User: The target is the ChsH2 rubredoxin-like zinc ribbon domain-containing protein from Bacillota.

Target sequence: MENQNTIKTEDFWNPEHIVEKFWNGLAEGKVLARKCKECGAIEFPPHLACNECGYHETEWVELSGKGTLKSFVFTGILNARLELEDKGLKYVCGEVQLEEGPSINAVILGISKKKGREIEPKLPLPVKPVFYDMGRYTTLFFELDE

Starting minibinder: GDEELIEAFREAIDEIEKLDPEERKKGARELLRIATSLIDYFKKKSSKGDSDAMEVAFLLRRIQFELLYIYWQR

Predicted structure:
């Protein structure tokens, strides 16, 4: 076995390994995040640089992808630079509270303006993950859990 | 304004994608730090009822995912 004498100052923070596992997870339908061993904070997507917790001892955790849609906005003119409109998708920009604690801003599929007006007074509502193939990579979207 | 911020990220992404892989990864990592900090900022504004801030945070999140992909490219 080769004796490794290469030393990295951030051995427990290896961005290439973190990013690779994160993307491979999404391609396999897994929501992988990093949990801080000191404070328990869960970061999704994982940070690639030192964050607020001080030391970088973290571990992989798999999240369920389940959560609730707390609020949303319809897309505005800024959204024209996204690939989603080229695909003809109906969606809103939502705030999703994941079961495990983090909240994220995400695409919520299947919500037209008409449906958005219908569901808005019923929020919060449950959502489930959609692992969507963008072609270059698989990303994480959500949809109402109906 | 907010449009100029999003356009600045898009332009910066176009520029770093022209770089050699090592410089591209360095550029993507720098942009990731900035985007992540701005996402936190706009999420806090959004939680106070600013719906424009929610759309900005959403777009920055999409940019963050794209930057993670650019970092991963060989």
């Amino acid at each position: 076995m080769e004796n490794q004498n290469t030393i990295k100052t951030e051995d427990f923070w290896n961005p290439e390994h973190i990013v690779e596992k994160f993307w491979n997870g999404l391609a396999e339908g897994k929501v992988l995040a990093r949990k801080c061993k000191e404070c328990g904070a869960i970061e999704f997507p994982p940070h690639l640089a030192c964050n607020e917790c001080g030391y970088h001892e973290t571990e992989w955790v798999e999240l369920s992808g389940k959560g609730t849609l707390k609020s949303f906005v319809f897309t505005g003119i800024l959204n024209a630079r996204l690939e989603l409109e080229d695909k003809g998708l109906k969606y809103v920009c939502g705030e999703v509270q994941l079961e495990e604690g983090p909240s994220i801003n995400a695409v919520i599929l299947g919500i037209s303006k008409k449906k958005g007006r219908e569901i808005e007074p019923k929020l919060p509502l449950p959502v489930k993950p959609v692992f969507y193939d963008m072609g270059r990579y698989t990303t994480l979207f959500f949809e109402l859990d109906e | 304004g907010d449009e100029e911020l999003i356009e600045a990220f898009r332009e910066a992404i176009d520029e770093i994608e022209k770089l050699d892989p090592e410089e591209r990864k360095k550029g993507a990592r720098e942009l990731l730090r900035i985007a992540t900090s701005l996402i936190d900022y706009f999420k806090k504004k959004s939680s106070k009822g600013d719906s424009d801030a929610m759309e900005v945070a959403f777009l920055l999140r999409r940019i963050q995912f794209e930057l993670l992909y650019i970092y991963w490219q060989r």

Nothing here has been assayed; every structure and effect on binding is a model's prediction.

The first step makes Lys43Leu and Leu68Glu in the binder. What happens?

Model: The variant is predicted to bind far worse, so the starting design remains the current lead. Lys43, on helix 2, hydrogen-bonds to the target's Ser103, while Leu68, on helix 3, nestles against the target's Trp23, Pro45 and Leu48. The variant cannot be placed reliably, so its contacts are unknown. Plausibly, leucine forfeits the hydrogen bonds and glutamate brings charge into a greasy patch.

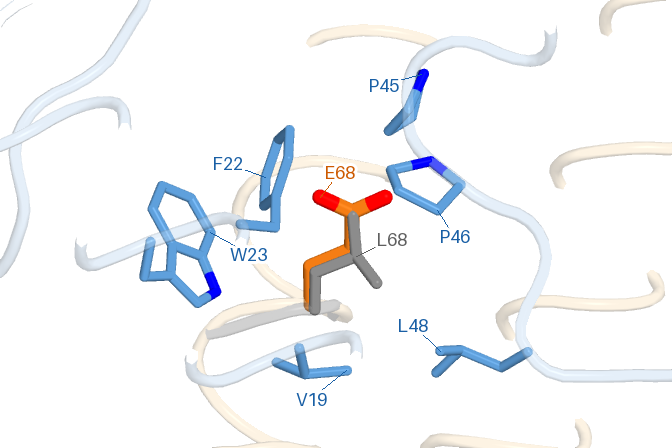
Leu68Glu, overlaid on the earlier pose near Trp23, Pro45 and Leu48, with the old side chain gray, the new one orange and target residues blue. The close-ups each come from a single predicted structure, whose polar contacts are dashed; the text goes by what most predictions agree on, which may be fewer bonds.

User: What about Arg10Trp with Ser51Lys?

Model: Predicted affinity rises, and this becomes the current lead. On helix 1, Arg10 sits beside the target's Arg81, positive against positive. Tryptophan keeps the contact without that repulsion, and the binder's Asp14 gains a salt bridge to the same arginine. On helix 3, Lys51 rests on the target's Val73, which serine only grazed. Either substitution could be responsible.

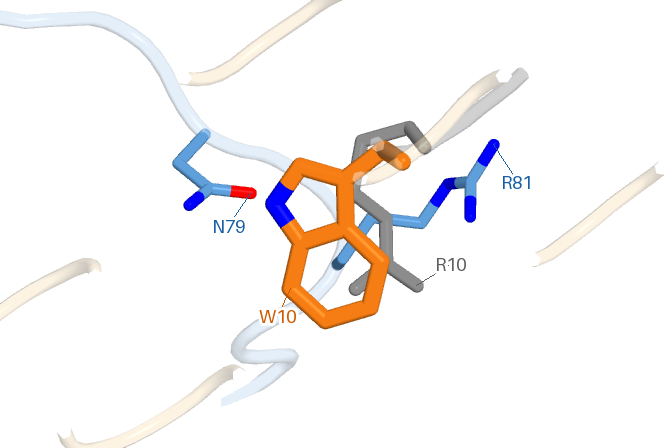
Arg10Trp beside the target's Asn79 and Arg81.

User: And Arg29Ser with Ala57Gln?

Model: The pair is computed to be unfavorable and is dropped. Arg29, on helix 2, lies against the target's Trp13 and Leu48 and hydrogen-bonds to the latter's backbone, whereas serine scarcely reaches Leu48. Gln57, on helix 3, makes fuller contact with the target's Asn105 than alanine did, apparently without compensating.

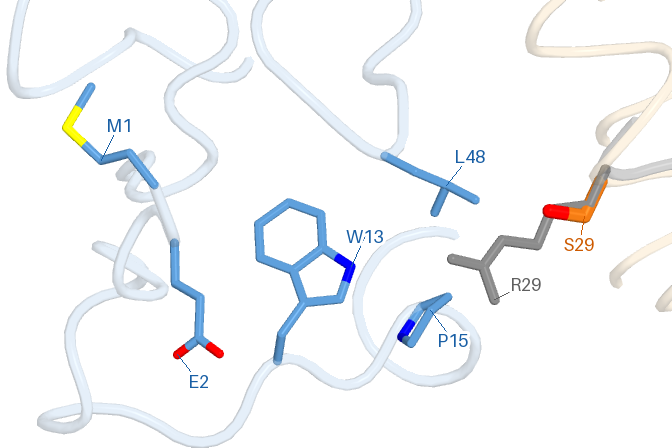
Arg29Ser near the target's Trp13, Pro15 and Leu48.

User: How do Phe58Leu and Leu68His fare?

Model: They are predicted to destabilize the complex greatly, so the current lead stands. Phe58, on helix 3, spans the target's Leu82, Cys93, Asn105, Ala106 and Val107; the smaller leucine loses Leu82 and Asn105. The more polar His68 touches the target's Val19 and Trp23 but gives up Phe22, Pro45 and Leu48. Both hydrophobic patches seem less well filled.

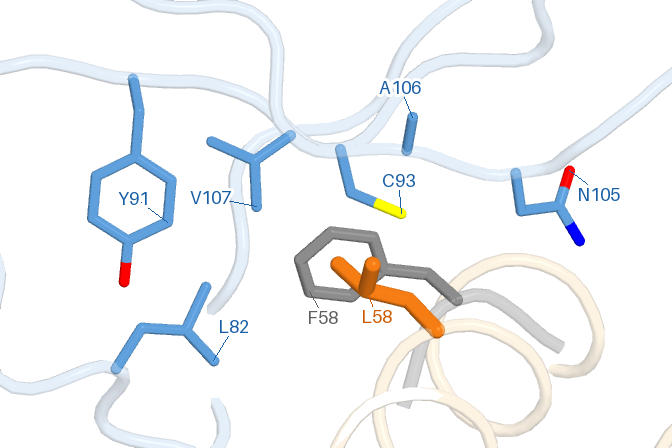
Phe58Leu among the target's Leu82, Cys93, Ala106 and Val107.

User: What do Leu59Asn and Arg61Gln do?

Model: This design is predicted to bind better and takes over as the current lead. Both positions are on helix 3. Leu59 only brushed the target's Leu82, while asparagine meets its Leu78 and hydrogen-bonds to the Ala80 backbone. Gln61 trades arginine's bond to the target's Phe44 backbone for one to Asn105, staying against Ile104. Amides suit exposed backbone, which may explain the gain, though the binder's Glu17 also picks up a salt bridge with the target's Arg136.

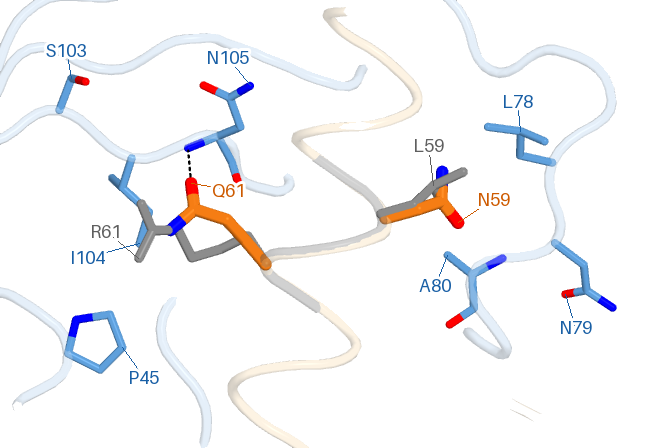
Arg61Gln and Leu59Asn with the target's Leu78, Ala80, Ile104 and Asn105.

User: Next come Lys43Arg and Ser47Arg.

Model: Together they are computed to be favorable, and both are carried into the current lead. Arg43 lies along the target's Glu95 and Ser103 and hydrogen-bonds to Asn105, replacing lysine's bonds to Ser103. One turn along helix 2, where serine had no lasting contact, Arg47 forms a salt bridge with that Glu95 and a hydrogen bond to Ser103. Long, positive side chains appear to suit this acidic, polar surface.

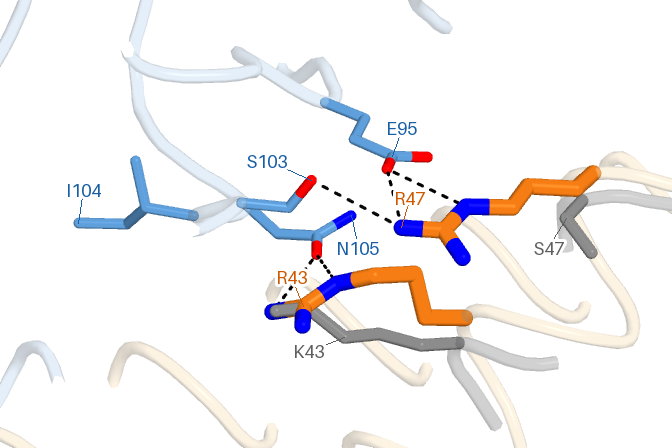
Lys43Arg and Ser47Arg facing the target's Glu95, Ser103 and Asn105.

User: What follows from Arg43Lys with Leu68Met?

Model: Predicted affinity falls, and neither is kept. Lys43 returns to bonding with the target's Ser103 and lets go of Glu95 and Asn105, so charge alone may not be enough. Met68 preserves most of leucine's contacts but misses the target's Leu48. Their shares of the loss cannot be separated.

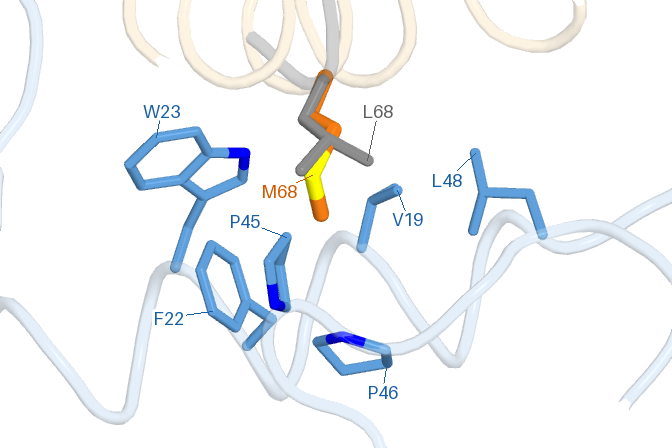
Leu68Met beside the target's Phe22, Trp23, Pro45 and Leu48.

User: And Asp14Trp with Glu55Asn?

Model: Predicted binding is about the same, and the current lead stays. Trp14, on helix 1, gives up aspartate's salt bridge to the target's Arg81. Glu55, on helix 3, hydrogen-bonds to the target's backbone from Gly76 to Leu78, while the shorter asparagine just contacts Thr75. New contacts from the binder's Ile6 and Trp10 to that loop may offset these losses.

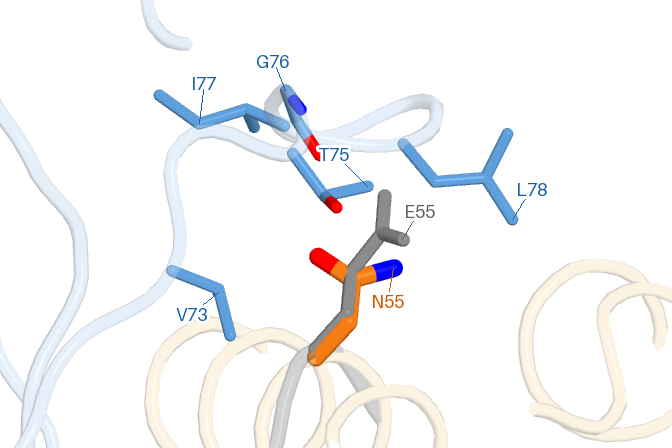
Glu55Asn near the target's Thr75, Gly76, Ile77 and Leu78.

User: How about Glu3Trp with Phe58Ile?

Model: The result is computed to be strongly unfavorable and is discarded. Near the start of helix 1, Trp3 touches the target's Ile77 where glutamate touched Leu78. Ile58 no longer reaches the target's Ala80 or Val107. A branched side chain probably covers this site less well than a flat ring, although Trp3 could contribute.

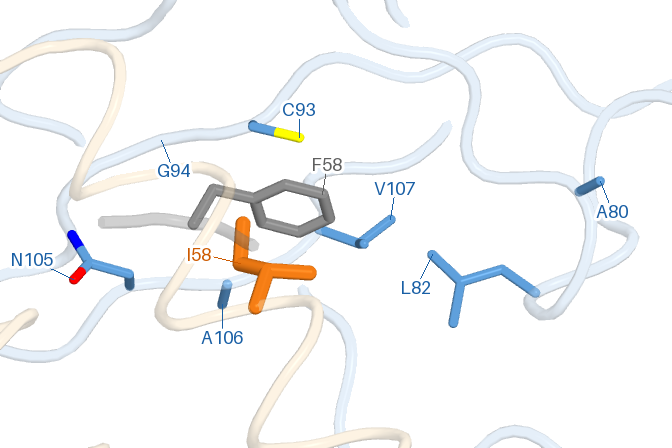
Phe58Ile among the target's Ala80, Cys93, Ala106 and Val107.

User: What happens with Arg43Phe and Arg62Val?

Model: Predicted affinity falls steeply, leaving the current lead in place. Phe43 covers the target's Glu95 and Ser103 to Asn105, but offers neither charge nor a side-chain hydrogen bond. Arg62, on helix 3, bonds to the target's Tyr137 and the backbone of Ala80 and Arg81; valine retains only a touch on Leu82. Losing polar anchors at both sites is a likely cause.

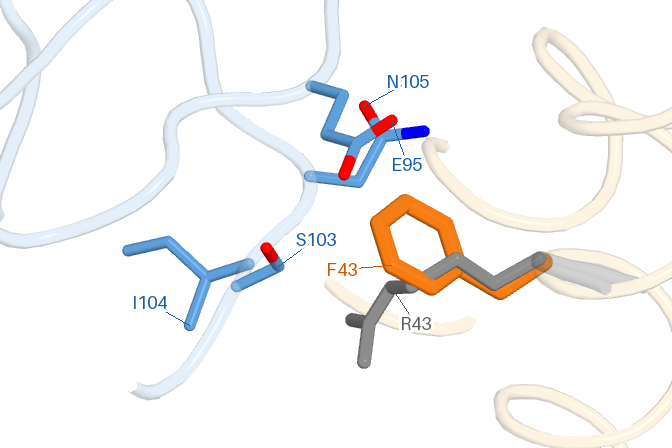
Arg43Phe against the target's Glu95, Ser103, Ile104 and Asn105.

User: And Met54Leu with Trp72Ser?

Model: The pair is computed to be roughly neutral and is not adopted. On helix 3, Leu54 keeps methionine's contacts with the target's Ser71, Phe72 and Val73, but not Gly94 or Glu95. Ser72, near the helix's end, keeps the target's Val19 and loses Glu20 and Trp23. The contacts do not explain why removing so large a ring costs so little.

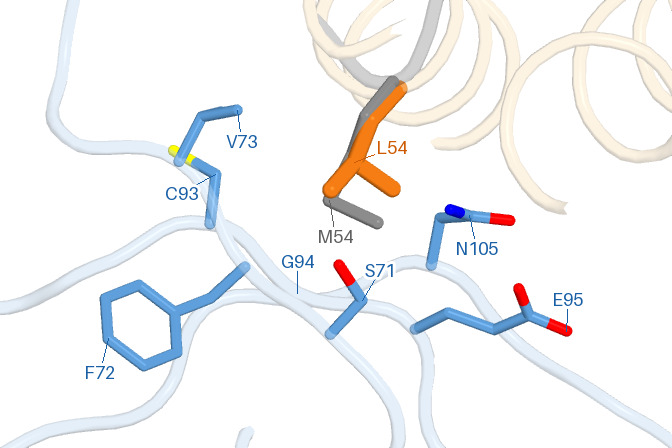
Met54Leu beside the target's Ser71, Phe72 and Val73.

User: What about Arg29Lys with Arg43Phe?

Model: The variant is predicted to bind worse, so both arginines stay. Lys29 loses the bond to the target's Leu48 backbone and only skims Pro15 and Leu48. Phe43 again lacks the bond to the target's Asn105. The drop is smaller than when Phe43 came with Val62, hinting that valine added to that loss.

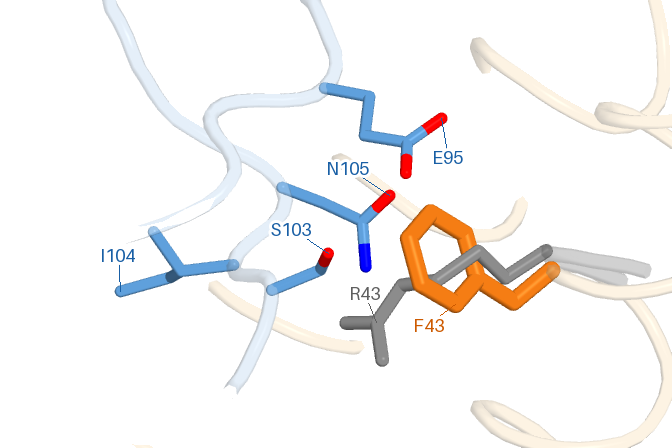
Arg43Phe by the target's Glu95, Ser103 and Asn105.

User: Now Gln61Met with Leu68Glu?

Model: These are predicted to destabilize the complex severely and are set aside. Met61 still touches the target's Ile104 and Asn105 but loses the backbone hydrogen bond. Glu68 holds only the target's Trp23, abandoning Phe22, Pro45 and Leu48. Both variants carrying Glu68 fare badly, which suggests this patch disfavors charge.

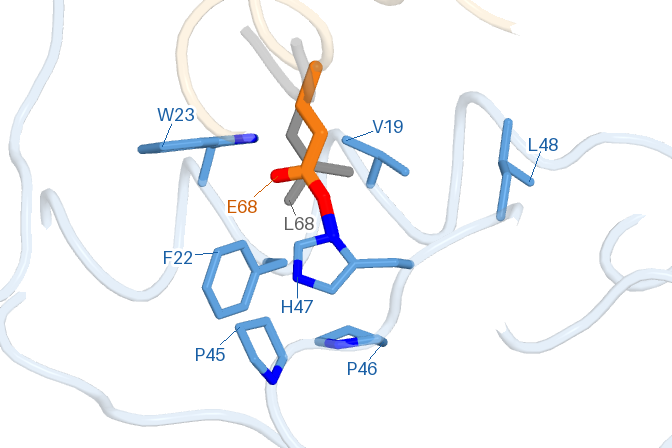
Leu68Glu near the target's Phe22, Trp23, Pro45 and Leu48.

User: How do Arg47Ser and Tyr69Lys turn out?

Model: Predicted affinity falls, and the current lead is retained. Ser47 surrenders the salt bridge to the target's Glu95 and the bond to Ser103. On helix 3, Tyr69 lies against the target's Trp23, Arg136 and Tyr137; lysine loses Arg136, perhaps through repulsion between like charges.

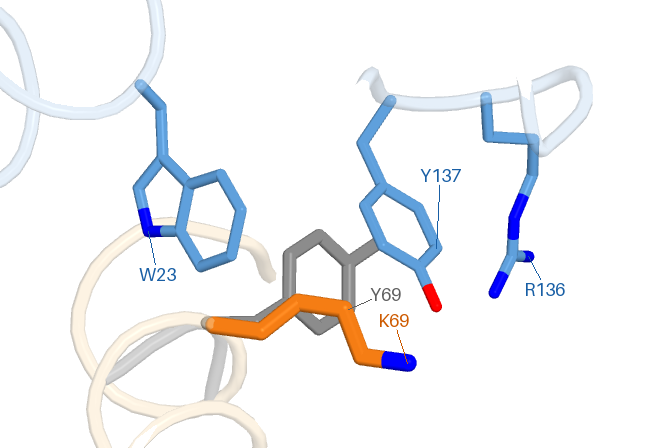
Tyr69Lys with the target's Trp23, Arg136 and Tyr137.

User: And Met54Leu with Tyr71Met?

Model: Predicted affinity is essentially unchanged, as is the current lead. Leu54 again holds the target's Ser71 to Val73. Tyr71, late in helix 3, touches the target's Pro15, Glu16, Val19 and Leu48, while methionine keeps only Val19. As with position 72, this end of the helix seems tolerant.

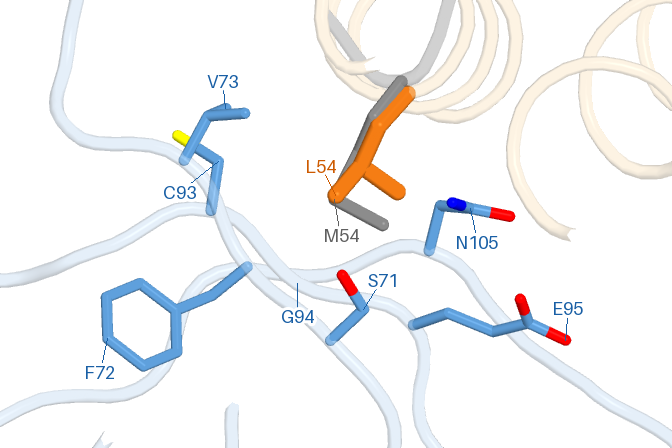
Met54Leu next to the target's Ser71, Phe72 and Val73.

User: What do Trp10Gln and Gln64Trp do?

Model: The design is predicted to bind much worse and is not kept. Gln10 still touches the target's Arg81 but loses Ala80 and tryptophan's bond to the Asn79 backbone. On helix 3, Trp64 adds the target's Phe22 to glutamine's contact with Pro45. Its bulk may shift the binder, since the binder's Arg43 also loses its hold, but neither substitution is tested alone.

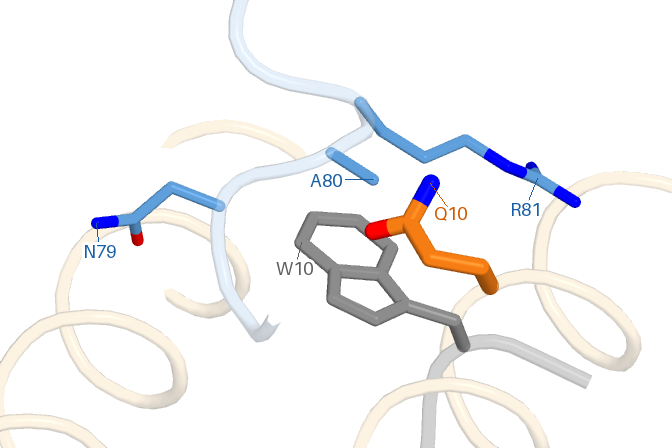
Trp10Gln beside the target's Asn79, Ala80 and Arg81.

User: What about Phe58Leu with Gln64Ile?

Model: This is computed to be highly unfavorable, so the current lead holds. Leu58 loses the target's Ala80, and Ile64 hardly reaches Pro45, where glutamine rested. These modest local changes explain the size of the drop only partly, but every variant replacing Phe58 shows a large predicted loss.

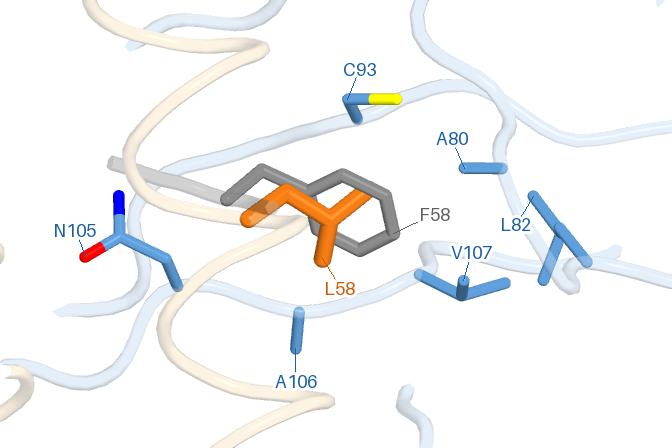
Phe58Leu among the target's Ala80, Cys93, Ala106 and Val107.

User: And Arg33Glu with Arg62His?

Model: Predicted binding barely changes, and neither is carried forward. On helix 2, Glu33 loses arginine's contact with the target's Ala49. His62 gives up the bonds to the target's Arg81 and Tyr137 but, unlike valine, still hydrogen-bonds to the Ala80 backbone while touching Leu82. That may be sufficient here.

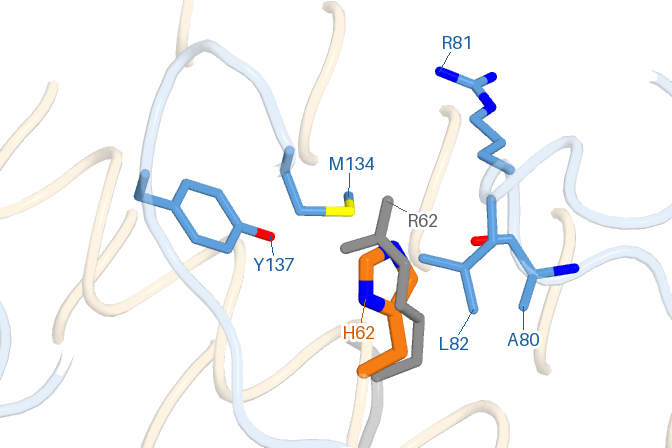
Arg62His near the target's Ala80, Arg81, Leu82 and Tyr137.

User: Which design comes out best, and what does this target want?

Model: The best carries Arg10Trp, Lys43Arg, Ser47Arg, Ser51Lys, Leu59Asn and Arg61Gln. It is predicted to bind far better than the start, with a confidently modelled interface.

Final sequence: GDEELIEAFWEAIDEIEKLDPEERKKGARELLRIATSLIDYFRKKSRKGDKDAMEVAFNLQRIQFELLYIYWQR

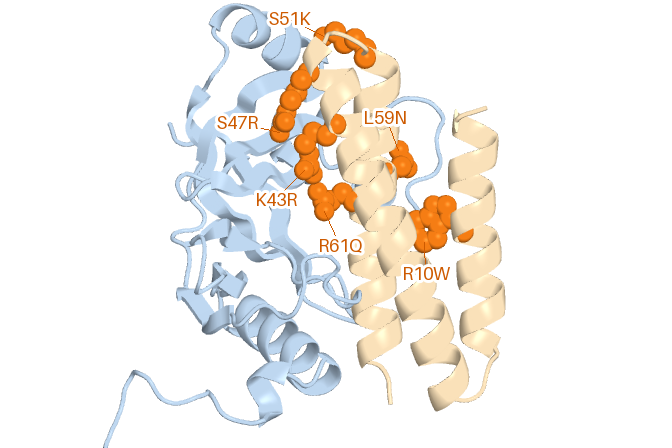
The final complex, with the target pale blue, the binder pale orange and side chains that differ from the start as orange spheres.

Substitutions always came in pairs, so each position's role is inferred. The predictions favor a hydrophobic core on helix 3: an aromatic Phe58 over the target's Cys93, Ala106 and Val107, and Leu68 against its Phe22, Trp23, Pro45 and Leu48. The binder's Phe65, never varied, shares that second patch.

Around this core, they favor arginines at binder positions 43 and 47 facing the target's Glu95, Arg29 reaching its Leu48 backbone, and Trp10 beside its Arg81. Amides at 59 and 61, arginine or histidine at 62, and the original Gln64 and Tyr69 also suit. Binder positions 14, 33, 54, 55, 71 and 72 tolerate the changes tried.

The predictions argue against shrinking Phe58, putting charge or polarity at 68, placing hydrophobic side chains at 43, 62 or 64, and setting positive charges beside the target's Arg81 or Arg136.